# A nanobody against a Sphingomonas VapC toxin

The surface this nanobody covered was a patch of helices and adjoining loops on a type II toxin-antitoxin system VapC family toxin from Sphingomonas. Leucine and phenylalanine side chains offered nonpolar contact, with acidic residues around the margins. Every structure and every effect on binding described here was computed, not measured.

Target sequence: MRILLDTHFLIWLATDDQVLSRAEQRLLKAADTTILLSTISIWELRVKEAAQARRGKTEPALLAGDAITFARLNELPILAPHVDDYAAPLVPPITHTDPFDEMLLVHAQQLGAKLLTRDDRLSGHALAASPV

Starting nanobody: QVQLQESGGGLVQAGGSLRLSCAASGSIYKKLESGWYRQAPGKQRELVAAIQVIKGIKYANSVKGRFTISRDNAANTVYLQMNSLKPEDTAVYYCNVYVLTYGRRIYEYWGQGTQVTVSS

This is the structural model for those sequences.
Amino acid sequence: MRILLDTHFLIWLATDDQVLSRAEQRLLKAADTTILLSTISIWELRVKEAAQARRGKTEPALLAGDAITFARLNELPILAPHVDDYAAPLVPPITHTDPFDEMLLVHAQQLGAKLLTRDDRLSGHALAASPV
Amino acid sequence: QVQLQESGGGLVQAGGSLRLSCAASGSIYKKLESGWYRQAPGKQRELVAAIQVIKGIKYANSVKGRFTISRDNAANTVYLQMNSLKPEDTAVYYCNVYVLTYGRRIYEYWGQGTQVTVSS
């Protein structure tokens, strides 16, 4: 099974993997699970870092560079969408969400993967995985 | 800010055993990967064994079944049990750790190395 992590799961795996449920841990550790990361998540971390700096905060949740280091340590591929994917329709469509989540779903669609997420607005989507 | 203290190297005859230790001290929130690398003269440093957060324990093919990596989280210590040693295991062995700080930054640390020499 091919699993694309949303940005929250990337952060949790790198910083506080005890937040993961037993079902989530079982999914991610299964021998037939391929864990994939998106450059969209790396960009989201960069955006979060810049927003925190503008508010005068000095403790970002996870820097993009550290997320890349974590992915390399654990042999997790970080993949970029193809240029055409940025214009591709999401099937089925979603109504309202932030642009990072929408593009993560499009990237999962292109990869033949499911997006691992706890976001209630996304968990009903055909391309979303939310193990119990 | 984090210091690694390696021990347990030395000279041993082929077929013998050694246990390497790497004790970490300093400001550590979480160890994300702990591992052992080795470098023989004239060769590049190579992975021997690692404990990874997601994928668990990994060994180089050349040491599978002979070497065992383990850790004691209470003592912040990683071990490499090396059994059935061969002359080709002769190298300087380096402890390597990636730590997460309380500021959620990831830093890499290396030990200074310990010599392992396996005689025929």
């Amino acid at each position: 099974m091919r699993i694309l992590l949303d940005t929250h799961f990337l952060i949790w795996l790198a910083t506080d993997d005890q937040v993961l449920s037993r079902a989530e841990q079982r999914l991610l550790k299964a021998a037939d699970t391929t864990i994939l990361l998106s450059t969209i998540s790396i960009w989201e971390l960069r955006v979060k870092e810049a927003a925190q700096a503008r508010r005068g905060k000095t403790e970002p949740a996870l820097l993009a560079g550290d997320a890349i280091t974590f992915a390399r340590l654990n042999e997790l591929p970080i993949l970029a969408p193809h240029v055409d994917d940025y214009a591709a329709p999401l099937v089925p469509p979603i109504t309202h969400t932030d642009p990072f989540d929408e593009m993560l779903l499009v990237h999962a669609q292109q990869l033949g993967a499911k997006l691992l997420t706890r976001d209630d607005r996304l968990s009903g989507h055909a391309l979303a995985a939310s193990p119990v | 800010q984090v210091q690694l203290q390696e021990s347990g190297g030395g000279l041993v005859q082929a077929g013998g055993s050694l246990r390497l230790s790497c004790a970490a001290s300093g400001s550590i929130y979480k160890k994300l990967e702990s591992g052992w690398y080795r470098q023989a003269p004239g060769k590049q440093r190579e992975l021997v064994a690692a404990i990874q957060v997601i994928k668990g324990i990994k060994y180089a093919n050349s040491v599978k079944g002979r070497f065992t990596i383990s850790r004691d989280n209470a003592a912040n210590t990683v071990y490499l049990q090396m059994n059935s040693l061969k002359p080709e295991d002769t190298a300087v062995y380096y402890c390597n750790v990636y730590v997460l700080t309380y500021g959620r930054r990831i830093y890499e640390y290396w030990g200074q190395g310990t010599q392992v020499t396996v005689s025929s």

Numbering runs sequentially along each chain, not by an antibody scheme. Each variant was made from the best design so far, the incumbent, and compared with it. Edited residues always belong to the binder, and the partners they touch belong to the target.

## The helix around target L73 and the patch around T15

The first edit was Y98K, in CDR3, where the tyrosine lay against target T69 and L73. Honestly, the Y98K mutant looked like a large step backward in predicted binding. The complex could not be modelled reliably, so its contacts were unknown. A positive charge was probably a poor match for this largely nonpolar spot.

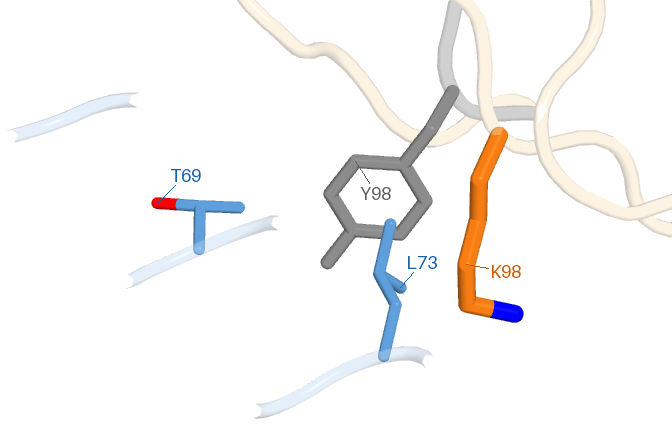
Y98K beside target T69 and L73, with the old side chain gray, the new one orange and target residues blue. Throughout, dashed lines are the polar contacts of just the one model drawn; the text counts only contacts that most of the models share.

K30R+K58S changed lysines that formed salt bridges, K30 in CDR1 with target D17 and K58 in CDR2 with target E75. With K30R+K58S, predicted binding held steady, and the incumbent stayed. R30 kept its bridge and added hydrogen bonds to the backbone of target L13 and A14, while S58 had no lasting partner. A gain and a loss may have cancelled.

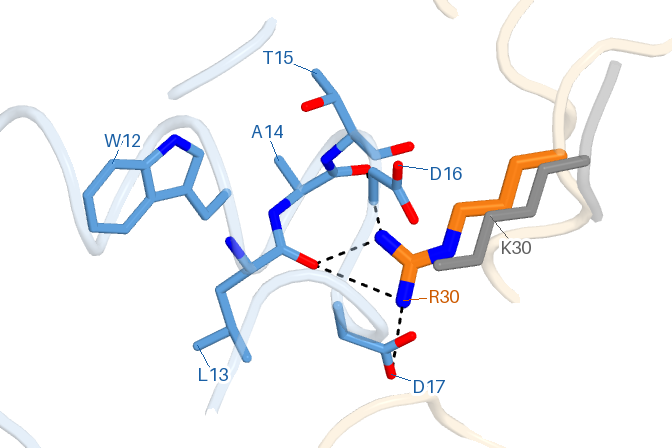
K30R with target residues W12 through D17.

L100G removed a CDR3 side chain that rested on target T15. The L100G variant's predicted affinity probably stayed level with the incumbent's, and the edit was not kept. Glycine made no steady contact, but binder K30 now reached T15, perhaps compensating.

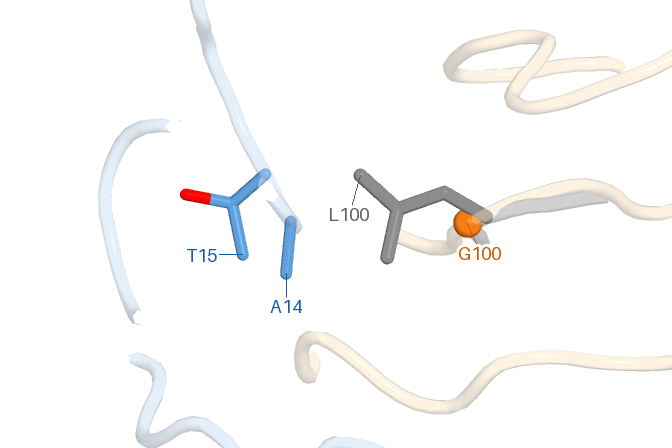
L100G near target A14 and T15.

Q52N+V53N+Y98K combined the lysine at 98 with CDR2 edits. Q52 had hydrogen-bonded to the backbone of target L73, and V53 had touched F70 and bonded through its own backbone to N74. It seemed that this set, placed in the incumbent, was strongly unfavorable to predicted binding. No dependable complex emerged. Since Y98K alone had done the same, the asparagines could not be judged.

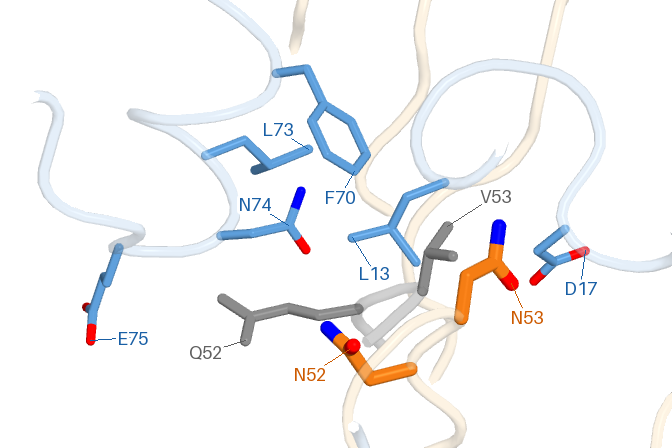
Q52N and V53N near target F70, L73, N74 and E75.

## CDR3 and the loop around target P60

R104Y replaced an arginine that lay against target T15 and A61. The binder bearing R104Y was predicted to engage the target far more tightly, and it became the incumbent. Tyrosine kept those partners and added P60. Elsewhere, binder L32 gained target F70, and binder I106 gained T69 and F70. The arginine had formed no salt bridge, and a flat ring probably suited this uncharged surface better.

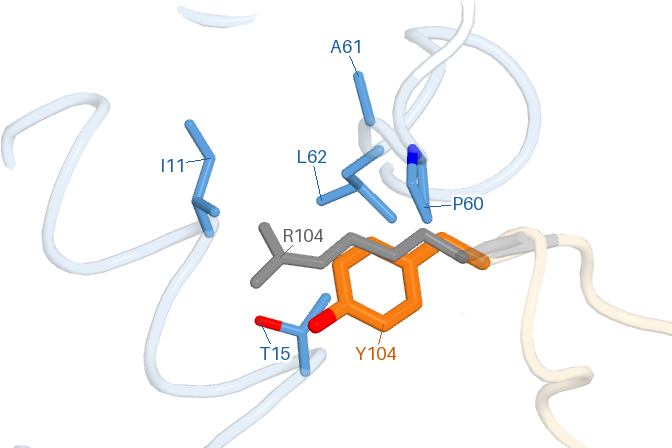
R104Y among target T15, P60, A61 and L62.

Y102G+Y104P removed that ring along with Y102, which only grazed target P60. Honestly, this mutant looked like a step backward in the predictions and was dropped. G102 had no steady partner, and P104 touched target E59, P60 and L63 but not T15 or A61. Losing the ring was a plausible cause, although both edits also altered the loop's flexibility.

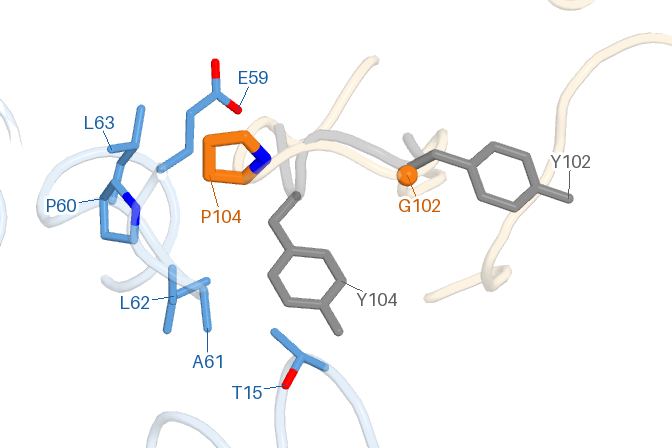
Y104P and Y102G with target T15 and E59 through L63.

Y29F+I54Q+Y102R touched every CDR. Y29 had brushed target T15 and D16, and Y102 had brushed P60, whereas I54 nestled among L13, F70, N74 and L76. With these edits, predicted binding weakened greatly, and the incumbent stood. The nanobody docked differently: F29 and Q54 had no steady contacts, and R102 formed a salt bridge with target D16. Putting a polar amide in a nonpolar niche was the likeliest cause, though it was not tested alone.

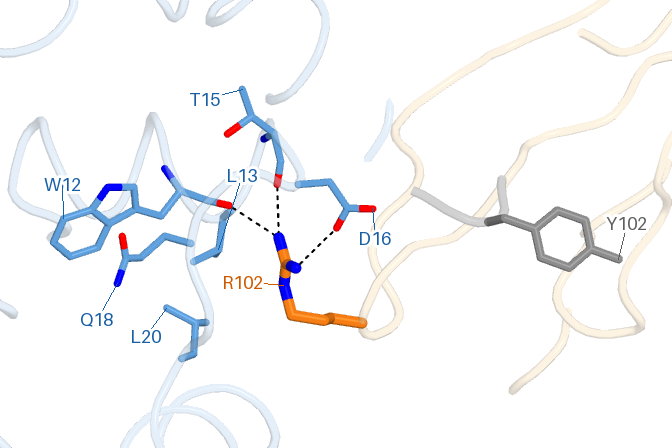
Y102R near target W12, T15 and D16, with the old binder overlaid on the new pose.

Y104W+R105K changed the ring over target T15, P60 and A61, and the arginine that lay along L63 and paired with D66. This variant's predicted affinity probably sank far below the incumbent's, and it was discarded. No trustworthy pose was found. Tryptophan may have been too bulky, or lysine may have held D66 less well, so even chemically similar replacements were not safe.

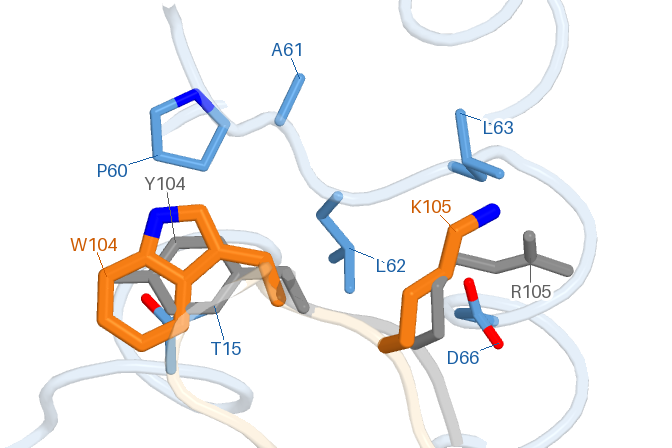
Y104W and R105K with target T15, P60 through L63, and D66.

## CDR2 around target N74, and the neighboring loops

Q52I+I54L replaced the glutamine bonded to the backbone of target L73 and the isoleucine among L13, F70, N74 and L76. It seemed that Q52I+I54L was favorable to predicted binding, and both edits entered the incumbent. I52 rested against N74. L54 no longer reached L76 but kept its other partners, including a backbone hydrogen bond to N74, while binder V53 lost its bond to N74. Better nonpolar fit may have outweighed the lost bonds, but neither edit could be credited alone.

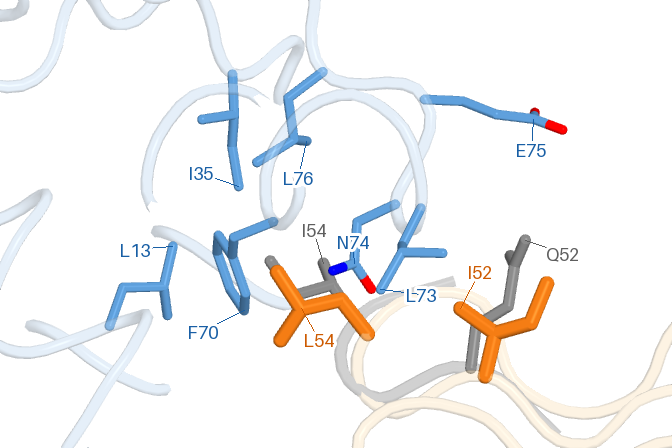
I54L and Q52I with target L13, F70 and L73 through L76.

K55V+Y98N changed a lysine that lay against target N74 and E75, forming a salt bridge with the latter, and the tyrosine on T69 and L73. The binder bearing this pair was predicted to engage the target about as tightly as the incumbent, which stayed. V55 still touched N74 and E75, and N98 kept only L73. Apparently neither that bridge nor that ring was essential.

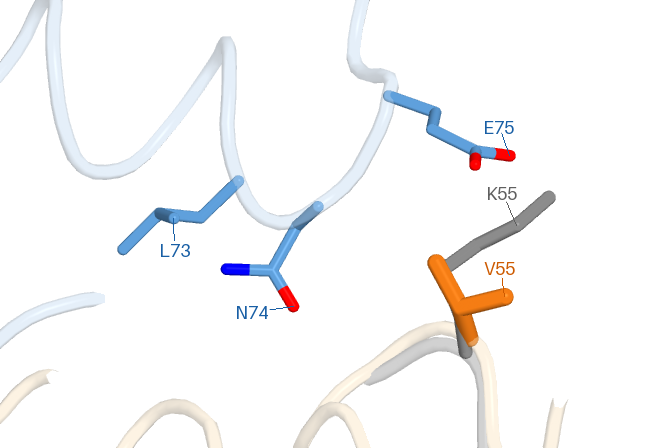
K55V beside target L73, N74 and E75.

K30R+E33L+Y102R altered residues with only faint contacts in the incumbent: K30 along target L13 through D17, E33 by L73, and Y102 by P60. Honestly, this mutant looked like an improvement in predicted binding, and it became the incumbent. R30 formed a salt bridge with D17 and hydrogen bonds to the backbone of L13 and A14, as a guanidinium group readily can. L33 and R102 stayed marginal. R30 offered the most visible explanation, but removing an acid near L73 or making the binder more positive could also have helped.

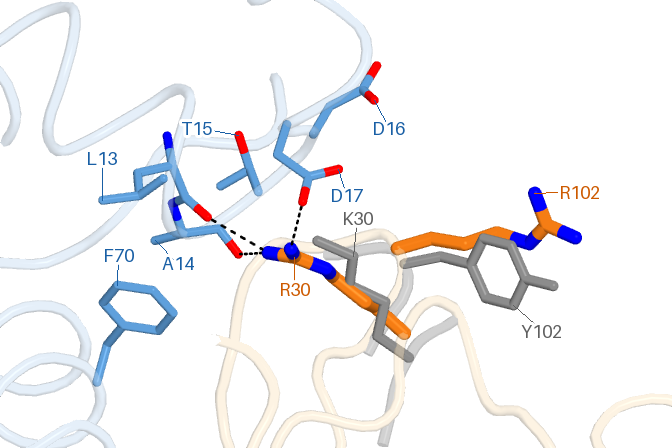
K30R and Y102R, shown with target L13 through D17 and F70.

R30K+L100V+R102K shortened that arginine at 30, the leucine on target T15, and the arginine skimming P60. With these edits, predicted binding weakened, and none was kept. K30 retained its links to D17 and L13 but lost A14, V100 only brushed A14, and K102 stayed marginal. Binder I106 also lost its backbone bond to target D66 and its contact with T69 and F70. Since L100G had been tolerated, loosening at 30 and 106 seemed a better explanation than lost bulk at 100.

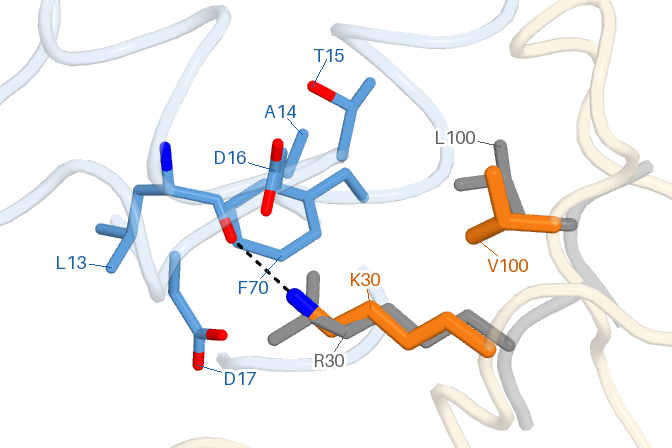
R30K and L100V with target L13 through D17 and F70.

K55G removed a side chain that now leaned on target N74. The K55G variant's predicted affinity probably sank below the incumbent's, and lysine stayed. G55 made no steady contact. Binder L54 lost target F70 and its bond to N74, although binder V53 picked up both. Valine had been tolerated here, so the position probably needed a side chain to steady the loop more than it needed a charge.

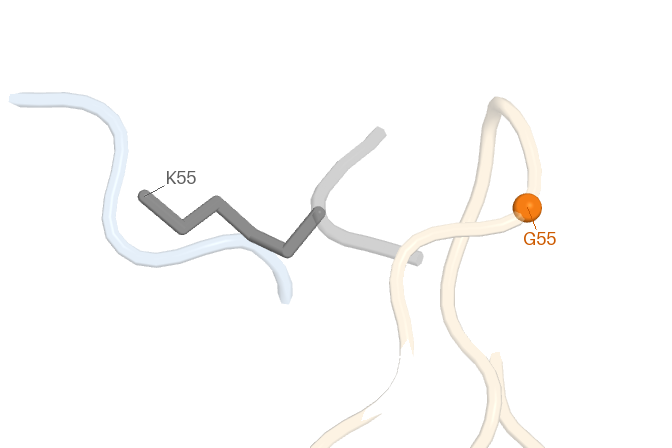
K55G, with the old binder overlaid on the new pose and no target residue near enough to draw.

## The helix face from target D66 to N74

Y98N+R102E+G103L changed the tyrosine on target T69 and L73, plus residues at the fringe of P60 and A61. It seemed that this set was inconsequential for predicted binding, and the incumbent remained. N98 kept L73, while E102 and L103 stayed peripheral. Binder R105 traded its bridge with target D66 for a hydrogen bond to the backbone of A61. The tolerated charge reversal suggested that charge at 102 mattered little.

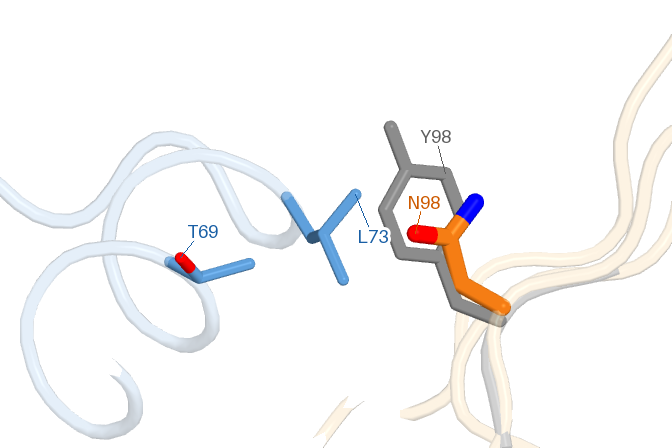
Y98N beside target T69 and L73.

Y29D+I52S+R102V replaced the tyrosine near target T15 and D16, the isoleucine against N74, and the arginine near P60. The binder bearing these edits was predicted to engage the target far less tightly, and it was set aside. All the new residues made only glancing contact, and binder Y98 lost target T69. The modest contact changes did not explain so large a drop. Lost nonpolar bulk at 52, or an acid near target D16 and D17, might have contributed.

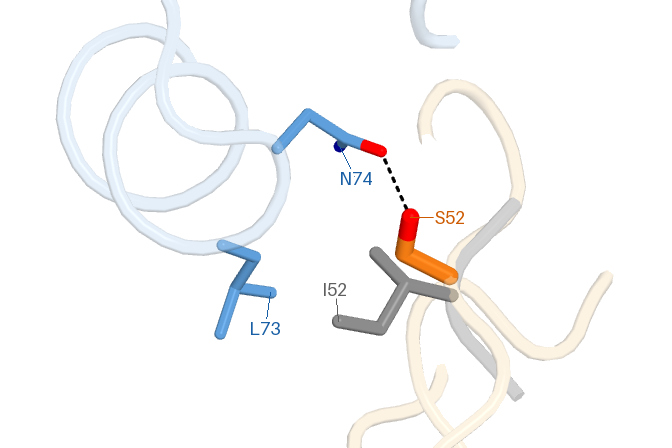
I52S near target L73 and N74.

I106Y enlarged a residue that sat against target D66, T69 and F70 and bonded through its backbone to D66. Honestly, the I106Y mutant looked like a step backward in predicted binding, so isoleucine stayed. Tyrosine kept those contacts and added a hydrogen bond to the backbone of target A14. However, binder R30 lost its own bond to A14, and binder L32 lost target F70 and L73. The ring probably crowded out its neighbors.

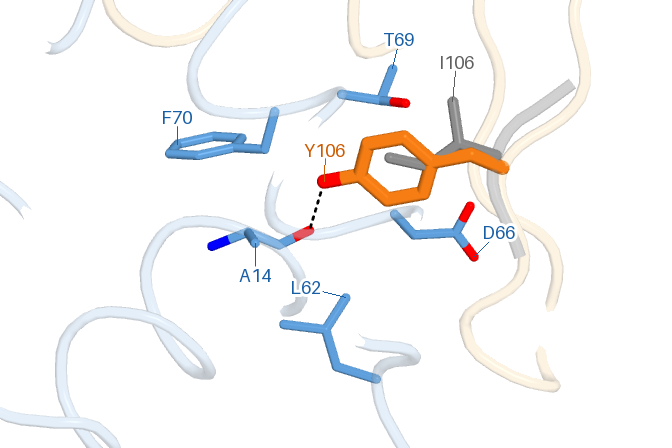
I106Y among target A14, L62, D66, T69 and F70.

Y98W put a larger ring where tyrosine met target T69 and L73. With Y98W, predicted binding held steady, and the edit was not adopted. Tryptophan touched the same residues, suggesting room for extra bulk but no reward for it.

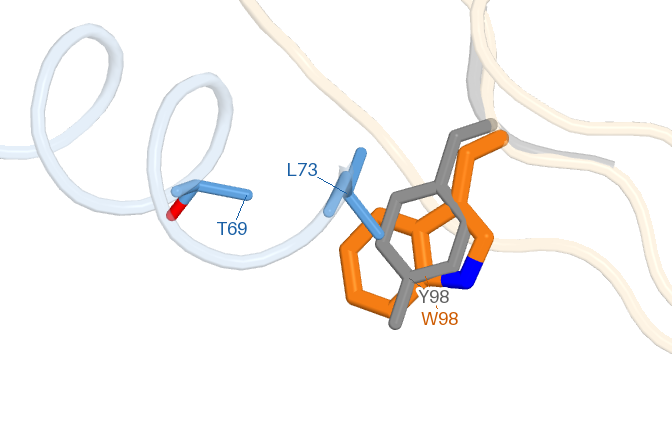
Y98W beside target T69 and L73.

Y98M put a flexible nonpolar chain in place of the same tyrosine on target T69 and L73. The Y98M variant's predicted affinity probably stayed level with the incumbent's, which was retained. Methionine kept only L73. Across the variants, this position accepted uncharged residues of quite different shapes, but not lysine.

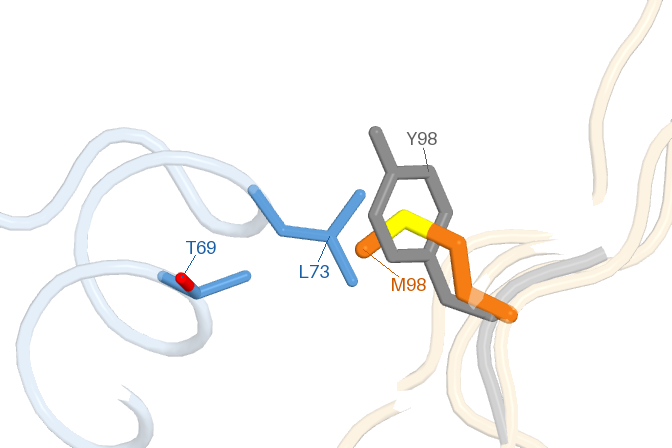
Y98M beside target T69 and L73.

## What this target wants from a binder

The best design overall carried K30R+E33L+Q52I+I54L+Y102R+R104Y. It was predicted to bind far better than the starting nanobody, with a confidently modelled interface.

Final nanobody: QVQLQESGGGLVQAGGSLRLSCAASGSIYRKLLSGWYRQAPGKQRELVAAIIVLKGIKYANSVKGRFTISRDNAANTVYLQMNSLKPEDTAVYYCNVYVLTRGYRIYEYWGQGTQVTVSS

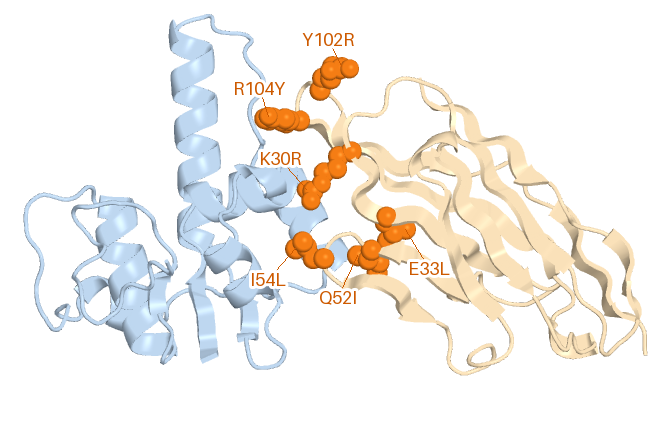
The whole final complex, with the target pale blue, the binder pale orange and side chains that differ from the start as orange spheres.

The predictions favored a nonpolar center, with binder L32, I52, L54 and I106 covering target L13, T69, F70, L73 and N74. The clearest single gain came from tyrosine at binder 104, over target T15, P60 and A61. At the acidic margins, the favored design placed R30 by target D17 and the nearby backbone, R105 by D66, and K58 by E75, although these were changed only alongside other edits. Binder 55 appeared to need a side chain but not a charge, 98 accepted varied uncharged residues, and 100 and 102 seemed permissive.

The predictions argued against lysine at binder 98, glycine at 55 and tyrosine at 106. Less certainly, because the edits came in groups, they also disfavored polar residues at 52 and 54, an acid at 29, proline or tryptophan at 104, and lysine at 105.